Nanobody mutants against a YdcH family protein from Vitreoscilla massiliensis

Target, the YdcH family protein: MMQPYTKLLSHVLNVEFPELADTFAKMAQENGHFAKLMEEYSAIDQQITDDEEDVKILEDDELARLKHQRAAIKDELYQAAKAAHDAA

Starting binder, a 120-residue nanobody (VHH): QVQLQESGGGLVQPGGSLRLSCTASESIFSGSIMGWYRQISGKERELVARISARGVLTDYSDSVKGRFTITRDNTKNTVYLQMNSLKRGDTAVYYCNAEKYALYGNEQIWGQGTQVTVSS

Predicted structure:
């Protein structure tokens, strides 16, 4: 069963940054650029998960690149939500 | 006072190249989506290219894919548009744009624009 990408990513963000949970949820619904970042995170995360579960084996340097991209997108999501939260 | 400062526009022959630059204050640039829009005479302003705050995502209009490249240097608070293989149809005023994240969409800040003219 495929989960909506925003729900899975929202769980990851809510655990790590619980003080921004309402802001993540609101921006996922109301901010198109934010939603696009969440979508890209989920696509990259799926590729990494597929490798970890031996569904599709990736070369080591490609896996490292994807992990760095995933981390960079997560940081951008955090900074965007924090900026919006602090401005409200 | 000018919040976004564009430079690099000018006259170029078809097939030529130009690099546009846009510098902003740290308060505008940091954490913002930076972009280039253009207005072709007689038409509405349209997206050319956009780059996320960390540079992870870029977005290009179909008409410029493969020819234009957007980059950003966060240490200089500057975004660039490298325009290669220019065509007469690229003639327009090019605007720098900063989008600041907000709960209900993004706040937009615009530059004054720089003219790019592609003519033989």
């Amino acid at each position: 069963m495929m989960q909506p990408y925003t729900k899975l990513l929202s769980h990851v963000l809510n655990v790590e940054f619980p003080e921004l949970a309402d802001t993540f949820a609101k921006m996922a619904q109301e901010n198109g650029h934010f939603a696009k970042l969440m979508e890209e995170y989920s696509a990259i995360d799926q590729q990494i998960t597929d490798d970890e579960e031996d569904v599709k084996i990736l070369e080591d340097d490609e896996l490292a690149r994807l992990k760095h991209q995933r981390a960079a997108i997560k940081d951008e999501l955090y900074q965007a939500a924090k900026a919006a939260h602090d401005a409200a | 006072q000018v919040q976004l400062q564009e430079s690099g526009g000018g006259l170029v022959q078809p097939g030529g190249s130009l690099r546009l630059s846009c510098t902003a204050s740290e308060s505008i640039f940091s954490g913002s989506i930076m972009g280039w829009y253009r207005q072709i005479s007689g038409k509405e302003r349209e997206l050319v290219a956009r780059i996320s705050a960390r540079g992870v995502l870029t977005d290009y209009s179909d008409s410029v894919k493969g020819r234009f490249t957007i980059t950003r240097d966060n240490t200089k608070n500057t975004v660039y548009l490298q325009m290669n293989s220019l065509k007469r149809g690229d003639t327009a005023v090019y605007y720098c744009n900063a989008e600041k994240y907000a709960l209900y969409g993004n706040e937009q800040i615009w530059g004054q624009g720089t003219q790019v003219t592609v003519s033989s």

The site is mostly helical and draws on two stretches of the target. One includes Lys26, Met27, Glu30, His33 and the loop residue Asn31, and the other includes Ala72, Ile73, Asp75, Glu76, Ala80 and Ala84. The binder's CDR3 lies mainly against the first stretch and its CDR2 mainly against the second, while Ile33 of CDR1 rests on target His33. Numbering is sequential along each chain and follows no antibody scheme. All structures and shifts in binding described here are computed predictions, not measurements.

The first mutant is Asn106Tyr, in CDR3, where the asparagine hydrogen-bonds to target Asn31. Under this change, the predicted affinity moves sharply downward, and the binder can no longer be placed reliably on the target. A bulky ring probably cannot reproduce the bond made by a short amide. Asn106 stays.

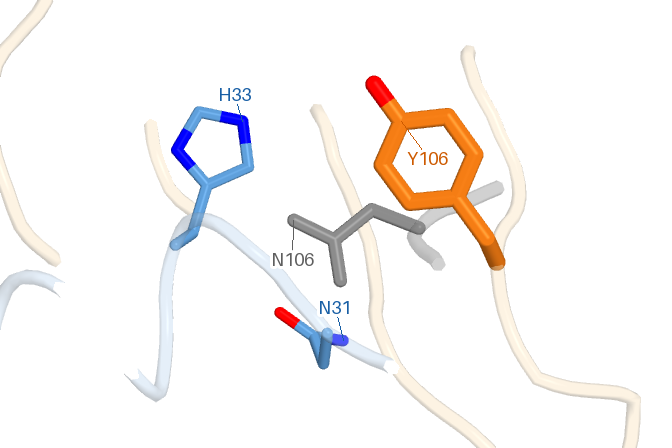
Asn106Tyr laid onto the earlier pose, with the old side chain in gray, the new one in orange and target Asn31 and His33 in blue. These views use one predicted model apiece and draw its polar contacts as dashes; the discussion ignores those that don't recur across predictions.

Leu103Glu replaces a CDR3 leucine that lies against target Lys26, Met27 and Ala84. Placed in the starting design, it shifts predicted binding very unfavorably, leaving no trustworthy model of the complex. Despite the nearby lysine, this patch seems to act as a largely nonpolar surface, where a carboxylate would be costly to bury. The leucine is kept.

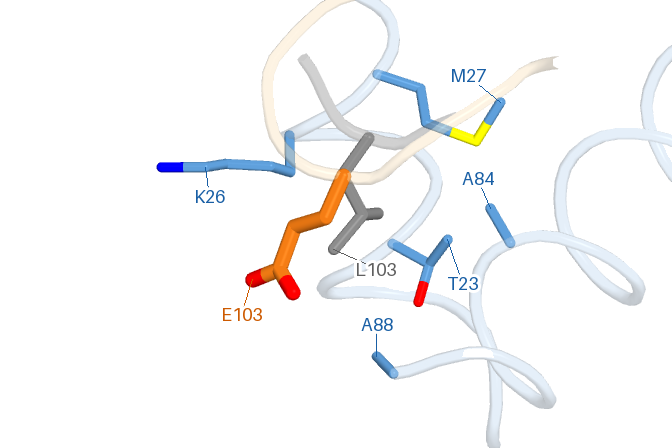
Leu103Glu with target Thr23, Lys26, Met27, Ala84 and Ala88.

Tyr101Leu changes the CDR3 tyrosine that sits among target Met27, His33 and Ala80. According to the prediction, it makes the binder worse at holding the target. Leucine still meets His33 and Ala80 but misses Met27. Elsewhere, binder Leu103 loses target Ala84 and binder Leu57 picks up target Lys36. The longer aromatic side chain probably spans the two stretches of the site better, and it is retained.

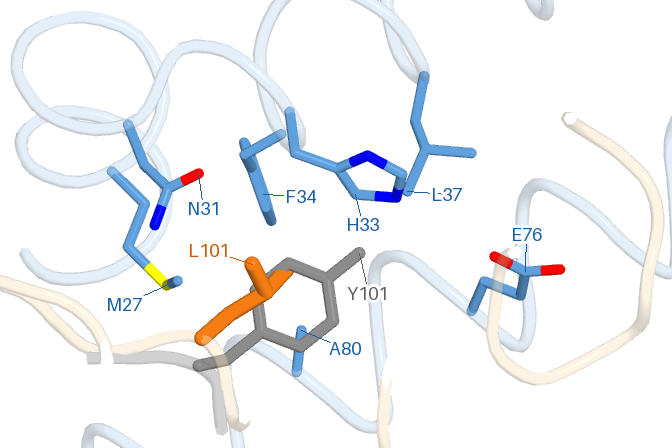
Tyr101Leu with target Met27, Asn31, His33, Phe34, Leu37, Glu76 and Ala80.

Tyr104Arg alters another CDR3 tyrosine, which leans on target Lys26 and Glu30. Modelled binding afterward is on par with that of the best design so far. Arginine lies along Glu30 and forms a salt bridge with it, but neither it nor binder Leu103 now touches target Lys26. The new charge pair may simply offset the lost packing, and the change is not adopted.

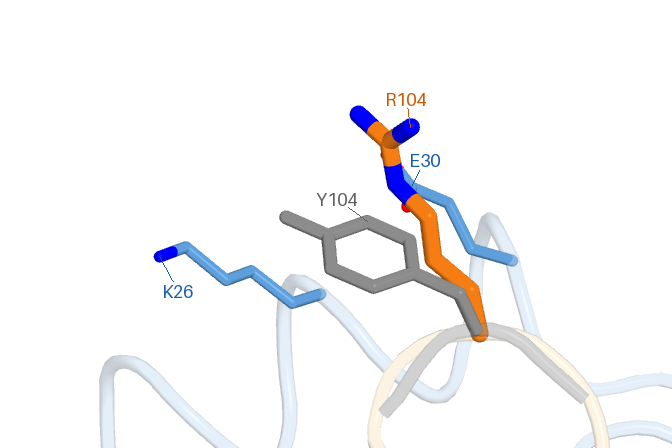
Tyr104Arg with target Lys26 and Glu30.

Asp59Gly removes a CDR2 side chain that has no consistent contact with the target. This mutant is predicted to be a far weaker binder than the best design so far, and its position on the target is uncertain. The contacts do not explain the loss. Aspartate may support the shape of CDR2, or glycine may loosen the backbone too much. Asp59 stays.

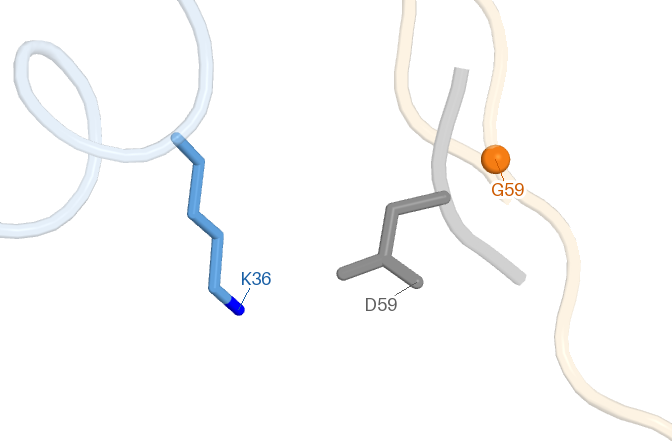
Asp59Gly with target Lys36.

Leu57Gln puts a polar amide in place of a CDR2 leucine that rests against target Glu40. Under this change, the computed affinity drops steeply, and no dependable bound arrangement emerges. Although its partner is charged, the leucine probably supplies nonpolar packing that glutamine cannot match. The change is discarded.

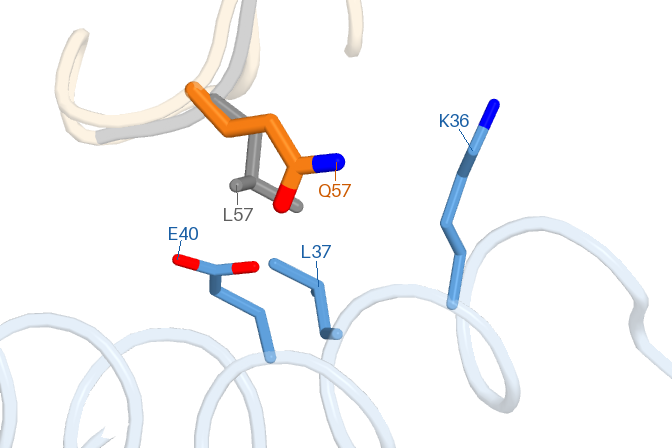
Leu57Gln laid onto the earlier pose, with target Lys36, Leu37 and Glu40.

Leu57Pro replaces the same leucine beside target Glu40. Placed in the best design so far, still the starting sequence, it shifts expected binding very unfavorably, and the complex is again poorly defined. Proline is nonpolar, but it has little reach and constrains the backbone, so leucine's shape probably matters as well as its hydrophobicity. Leu57 remains.

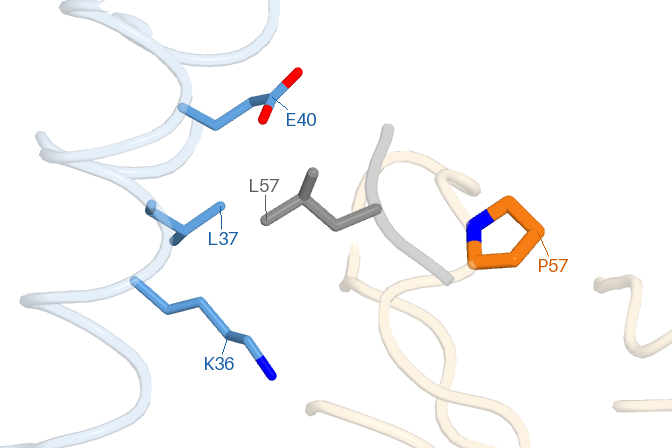
Leu57Pro laid onto the earlier pose, with target Lys36, Leu37 and Glu40.

Ser52His enlarges a CDR2 residue that hydrogen-bonds to target Glu76. According to the prediction, it makes the binder better at holding the target. Histidine keeps the hydrogen bond and also packs against the glutamate. New contacts appear between binder Val56 and target His68, binder Leu57 and target Gln69, and binder Tyr101 and target Phe34. The ring likely fills space that serine leaves open while still offering a donor to the carboxylate. His52 is carried forward.

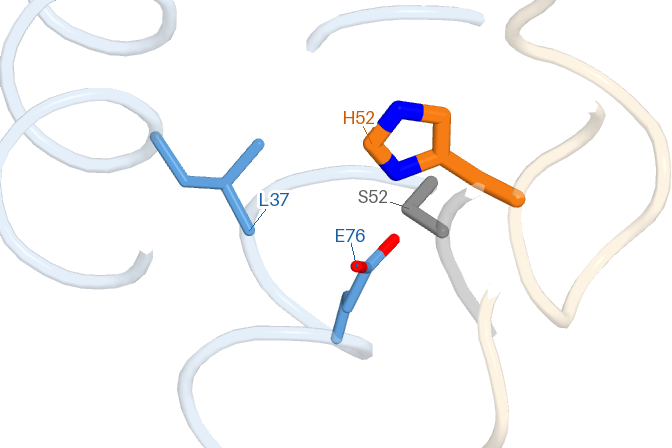
Ser52His with target Leu37 and Glu76.

Arg54Ala trims a CDR2 arginine that, in the His52 design, touches target Ala72 and forms a salt bridge with target Asp75. Predicted binding afterward is about level with that of the best design so far. Alanine keeps the Ala72 contact and loses the bridge. Binder Ala53 gains packing and a backbone hydrogen bond with target Glu76, while binder Leu57 leaves target Gln69. The bridge may be worth little, or the gains next door may compensate. Arg54 stays.

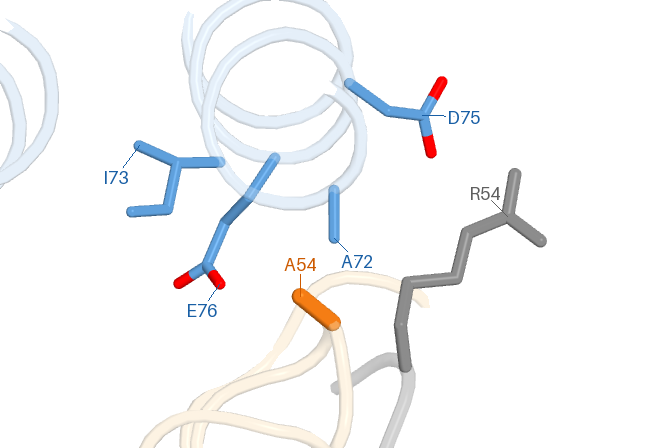
Arg54Ala with target Ala72, Ile73, Asp75 and Glu76.

Asn106Gln lengthens the CDR3 amide, which at this stage bonds to target Asn31 and rests on target His33. The mutant is modelled as a weaker binder than the best design so far and is set aside. Glutamine makes the same contacts, so these alone do not account for the result. Its extra methylene may strain the geometry or add flexibility that must be given up on binding.

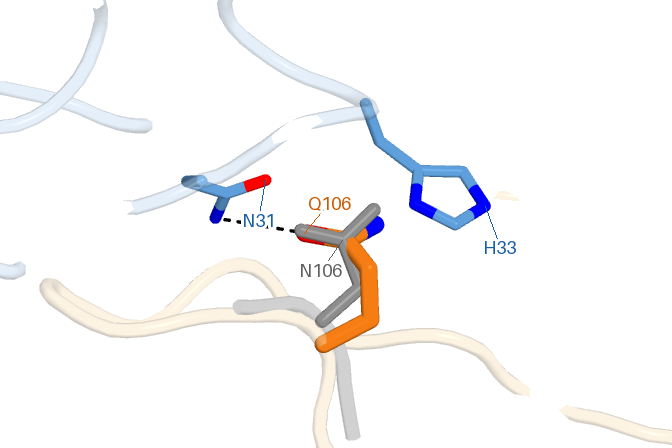
Asn106Gln with target Asn31 and His33.

Asn106Gly removes altogether the side chain that meets target Asn31 and His33. Under this change, the predicted affinity moves far downward, and the binder has no well-defined placement. Taken with tyrosine and glutamine, glycine suggests that the position needs both an amide and the short reach of asparagine, which is kept.

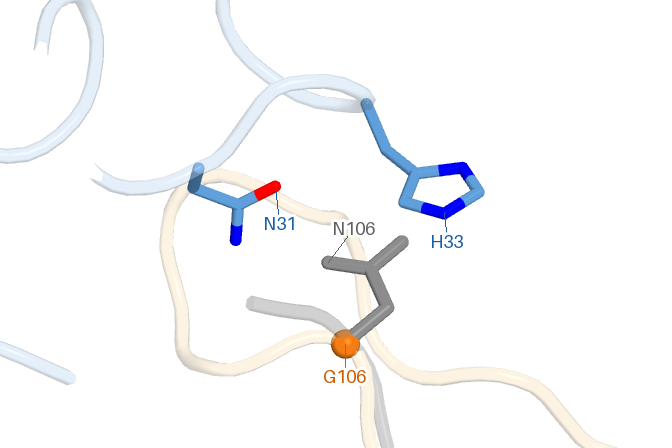
Asn106Gly laid onto the earlier pose, with target Asn31 and His33.

Ala53Leu enlarges a CDR2 alanine that only grazes target Glu76. Placed in the best design so far, it shifts computed binding favorably. Leucine lies against target Glu76 and Gln79 and its backbone hydrogen-bonds to Glu76, while binder Arg54 gains packing on target Asp75. The larger side chain probably covers the carbon portions of these polar helix residues and steadies the loop for the backbone bond. Leu53 is carried forward with His52.

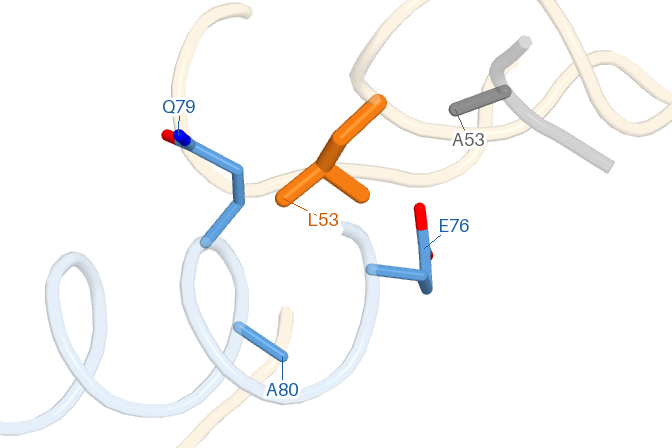
Ala53Leu with target Glu76, Gln79 and Ala80.

Leu103His returns to the CDR3 leucine on target Lys26, Met27 and Ala84. According to the prediction, it makes the binder no better or worse at holding the target. Histidine keeps Lys26 and Ala84 but not Met27, and binder Leu57 gains contact with target Glu76. The contrast with glutamate suggests that this patch accepts a polar, mostly neutral ring more readily than a negative charge. Leu103 stays.

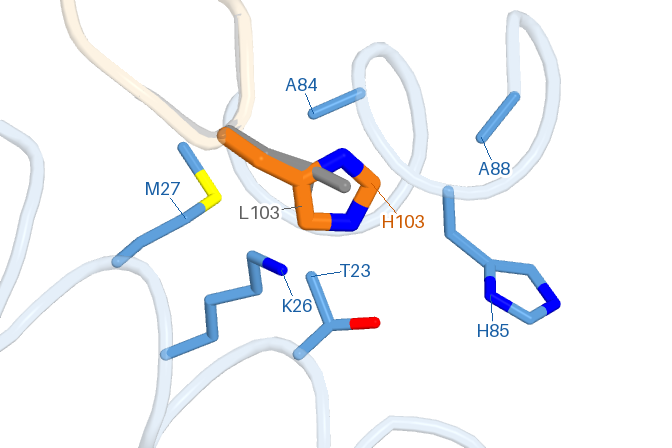
Leu103His with target Thr23, Lys26, Met27, Ala84, His85 and Ala88.

Glu99Thr shortens a CDR3 residue that hydrogen-bonds to target His33. Expected binding afterward is worse than that of the best design so far. Threonine makes no lasting contact with the target. Binder Asn106 also stops packing on target His33, although binder Ile33 now touches it and binder Leu57 reaches target Glu76. Threonine is probably too short to replace the carboxylate as a partner for the histidine, and Glu99 is kept.

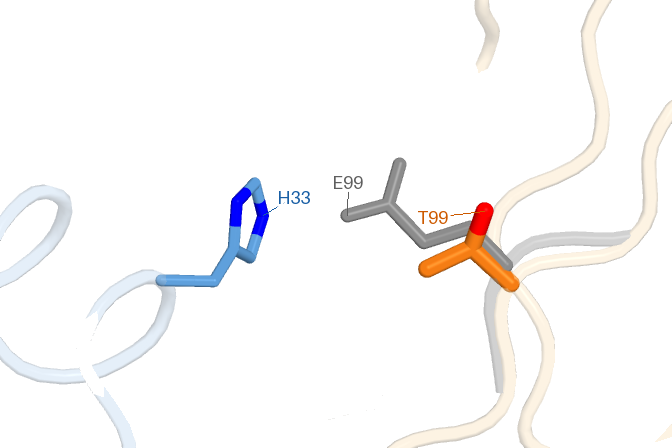
Glu99Thr with target His33.

Asn106Gly is next made in the design carrying His52 and Leu53, where the asparagine still bonds to target Asn31 and touches target His33. The mutant is predicted to be a much weaker binder than the best design so far, with no reliable bound structure. The added packing in CDR2 apparently cannot make up for losing this side chain in CDR3, and the change is dropped.

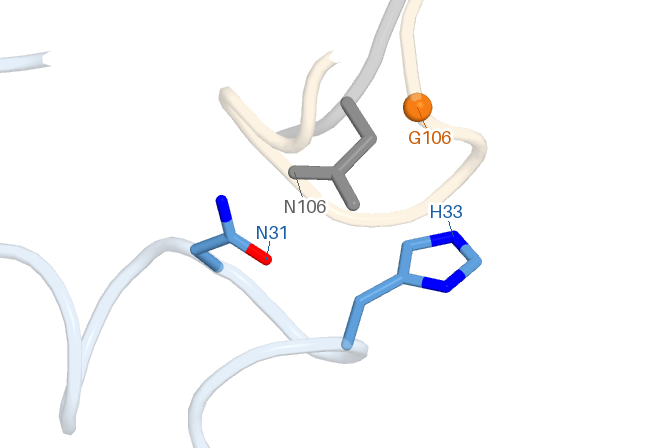
Asn106Gly overlaid on the earlier pose beside target Asn31 and His33.

Asn106Tyr is also repeated in this background, replacing the same partner of target Asn31 and His33. Under this change, the modelled affinity falls a long way, and the docking is again uncertain. A similar result in both backgrounds points to a local requirement for a small amide. Asn106 remains.

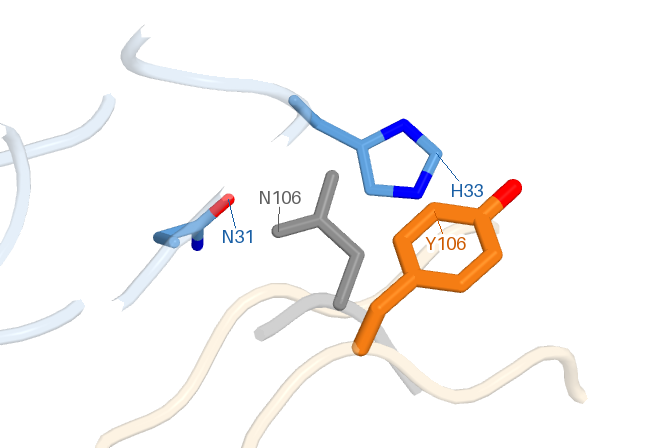
Asn106Tyr overlaid on the earlier pose beside target Asn31 and His33.

Arg54Tyr swaps out the CDR2 arginine, which now lies against target Asp75 and Gln79 and keeps its salt bridge to Asp75. Placed in the best design so far, it leaves predicted binding about where it was. Tyrosine rests on target Ala72 and Asp75 without a charge pair. As with alanine, the salt bridge looks dispensable, perhaps because water competes for both charges. The change is not taken up.

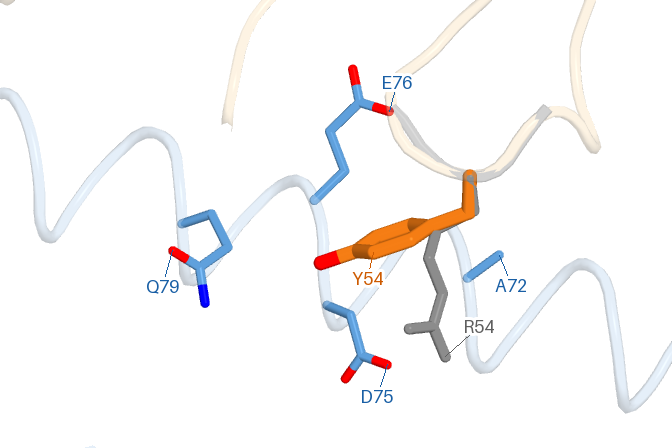
Arg54Tyr, with the old binder laid onto the new pose, beside target Ala72, Asp75, Glu76 and Gln79.

Ala102Gly takes the methyl group from a CDR3 residue whose backbone hydrogen-bonds to target Asn31. According to the prediction, it makes the binder better at holding the target. Glycine keeps that bond, while binder Leu57 gains packing on target Glu76 and binder Arg54 loses packing on target Asp75. These small shifts do not clearly explain the gain. Glycine may let the loop take a more relaxed conformation around the same bond. Gly102 is carried forward.

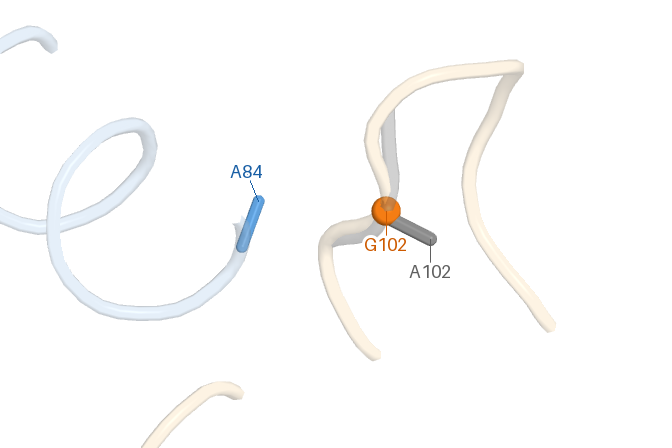
Ala102Gly with target Ala84.

Arg54Ala is made again in the Gly102 design, where the arginine pairs with target Asp75 and touches target Gln79. Computed binding afterward is on par with that of the best design so far. Alanine only brushes target Ala72. Binder Val56 gains target Gln69 and binder Tyr101 gains target Phe34, while binder Leu57 loses target Ala72 and Glu76. The interface seems able to adjust around this position at little cost. Arg54 stays.

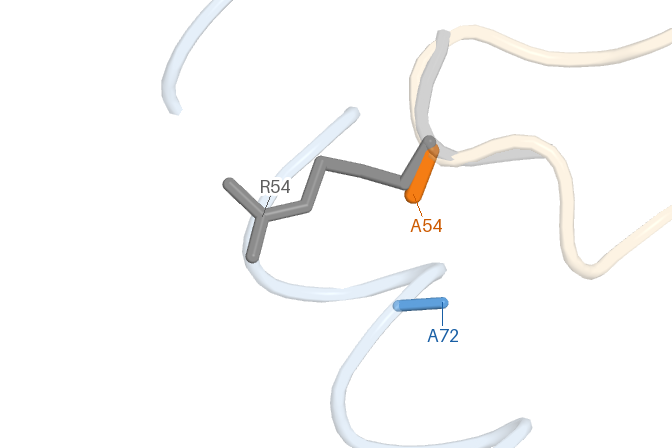
Arg54Ala with target Ala72.

The best design overall combines Ser52His, Ala53Leu and Ala102Gly. It is predicted to bind far better than the starting nanobody, and its interface is modelled with confidence.

Final binder: QVQLQESGGGLVQPGGSLRLSCTASESIFSGSIMGWYRQISGKERELVARIHLRGVLTDYSDSVKGRFTITRDNTKNTVYLQMNSLKRGDTAVYYCNAEKYGLYGNEQIWGQGTQVTVSS

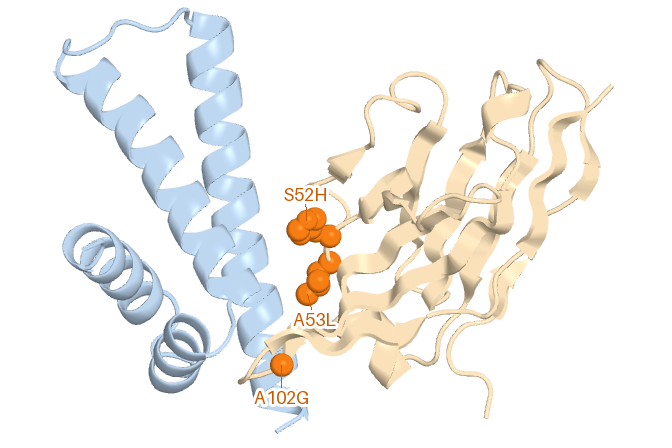
The whole final complex, with the target in pale blue, the binder in pale orange and side chains that differ from the start as orange spheres.

The predictions favor a binder that surrounds target Glu76 with both hydrogen bonds and packing. In the final design, binder His52 bonds to it and lies against it, Leu53 adds a backbone bond and nonpolar bulk that extends to target Gln79, and Leu57 covers target Ala72, Ile73 and Glu76. Binder Tyr101 links the two stretches of the site by hydrogen-bonding to target His33 and Glu76 while resting on target Ala80, and it is preferred to leucine.

At target Asn31, the predictions favor a compact fit, with asparagine at binder position 106 and a backbone bond from glycine at 102. They also prefer glutamate to threonine at 99 and aspartate to glycine at 59, although neither residue is among the final design's steady contacts. There is more freedom at binder position 54, which accepts alanine or tyrosine, at 103, which accepts histidine, and at 104, which accepts arginine. Salt bridges to target Asp75 or Glu30 bring no clear predicted advantage. The changes most to be avoided in the binder are tyrosine or glycine at 106, glutamate at 103, glutamine or proline at 57, and glycine at 59.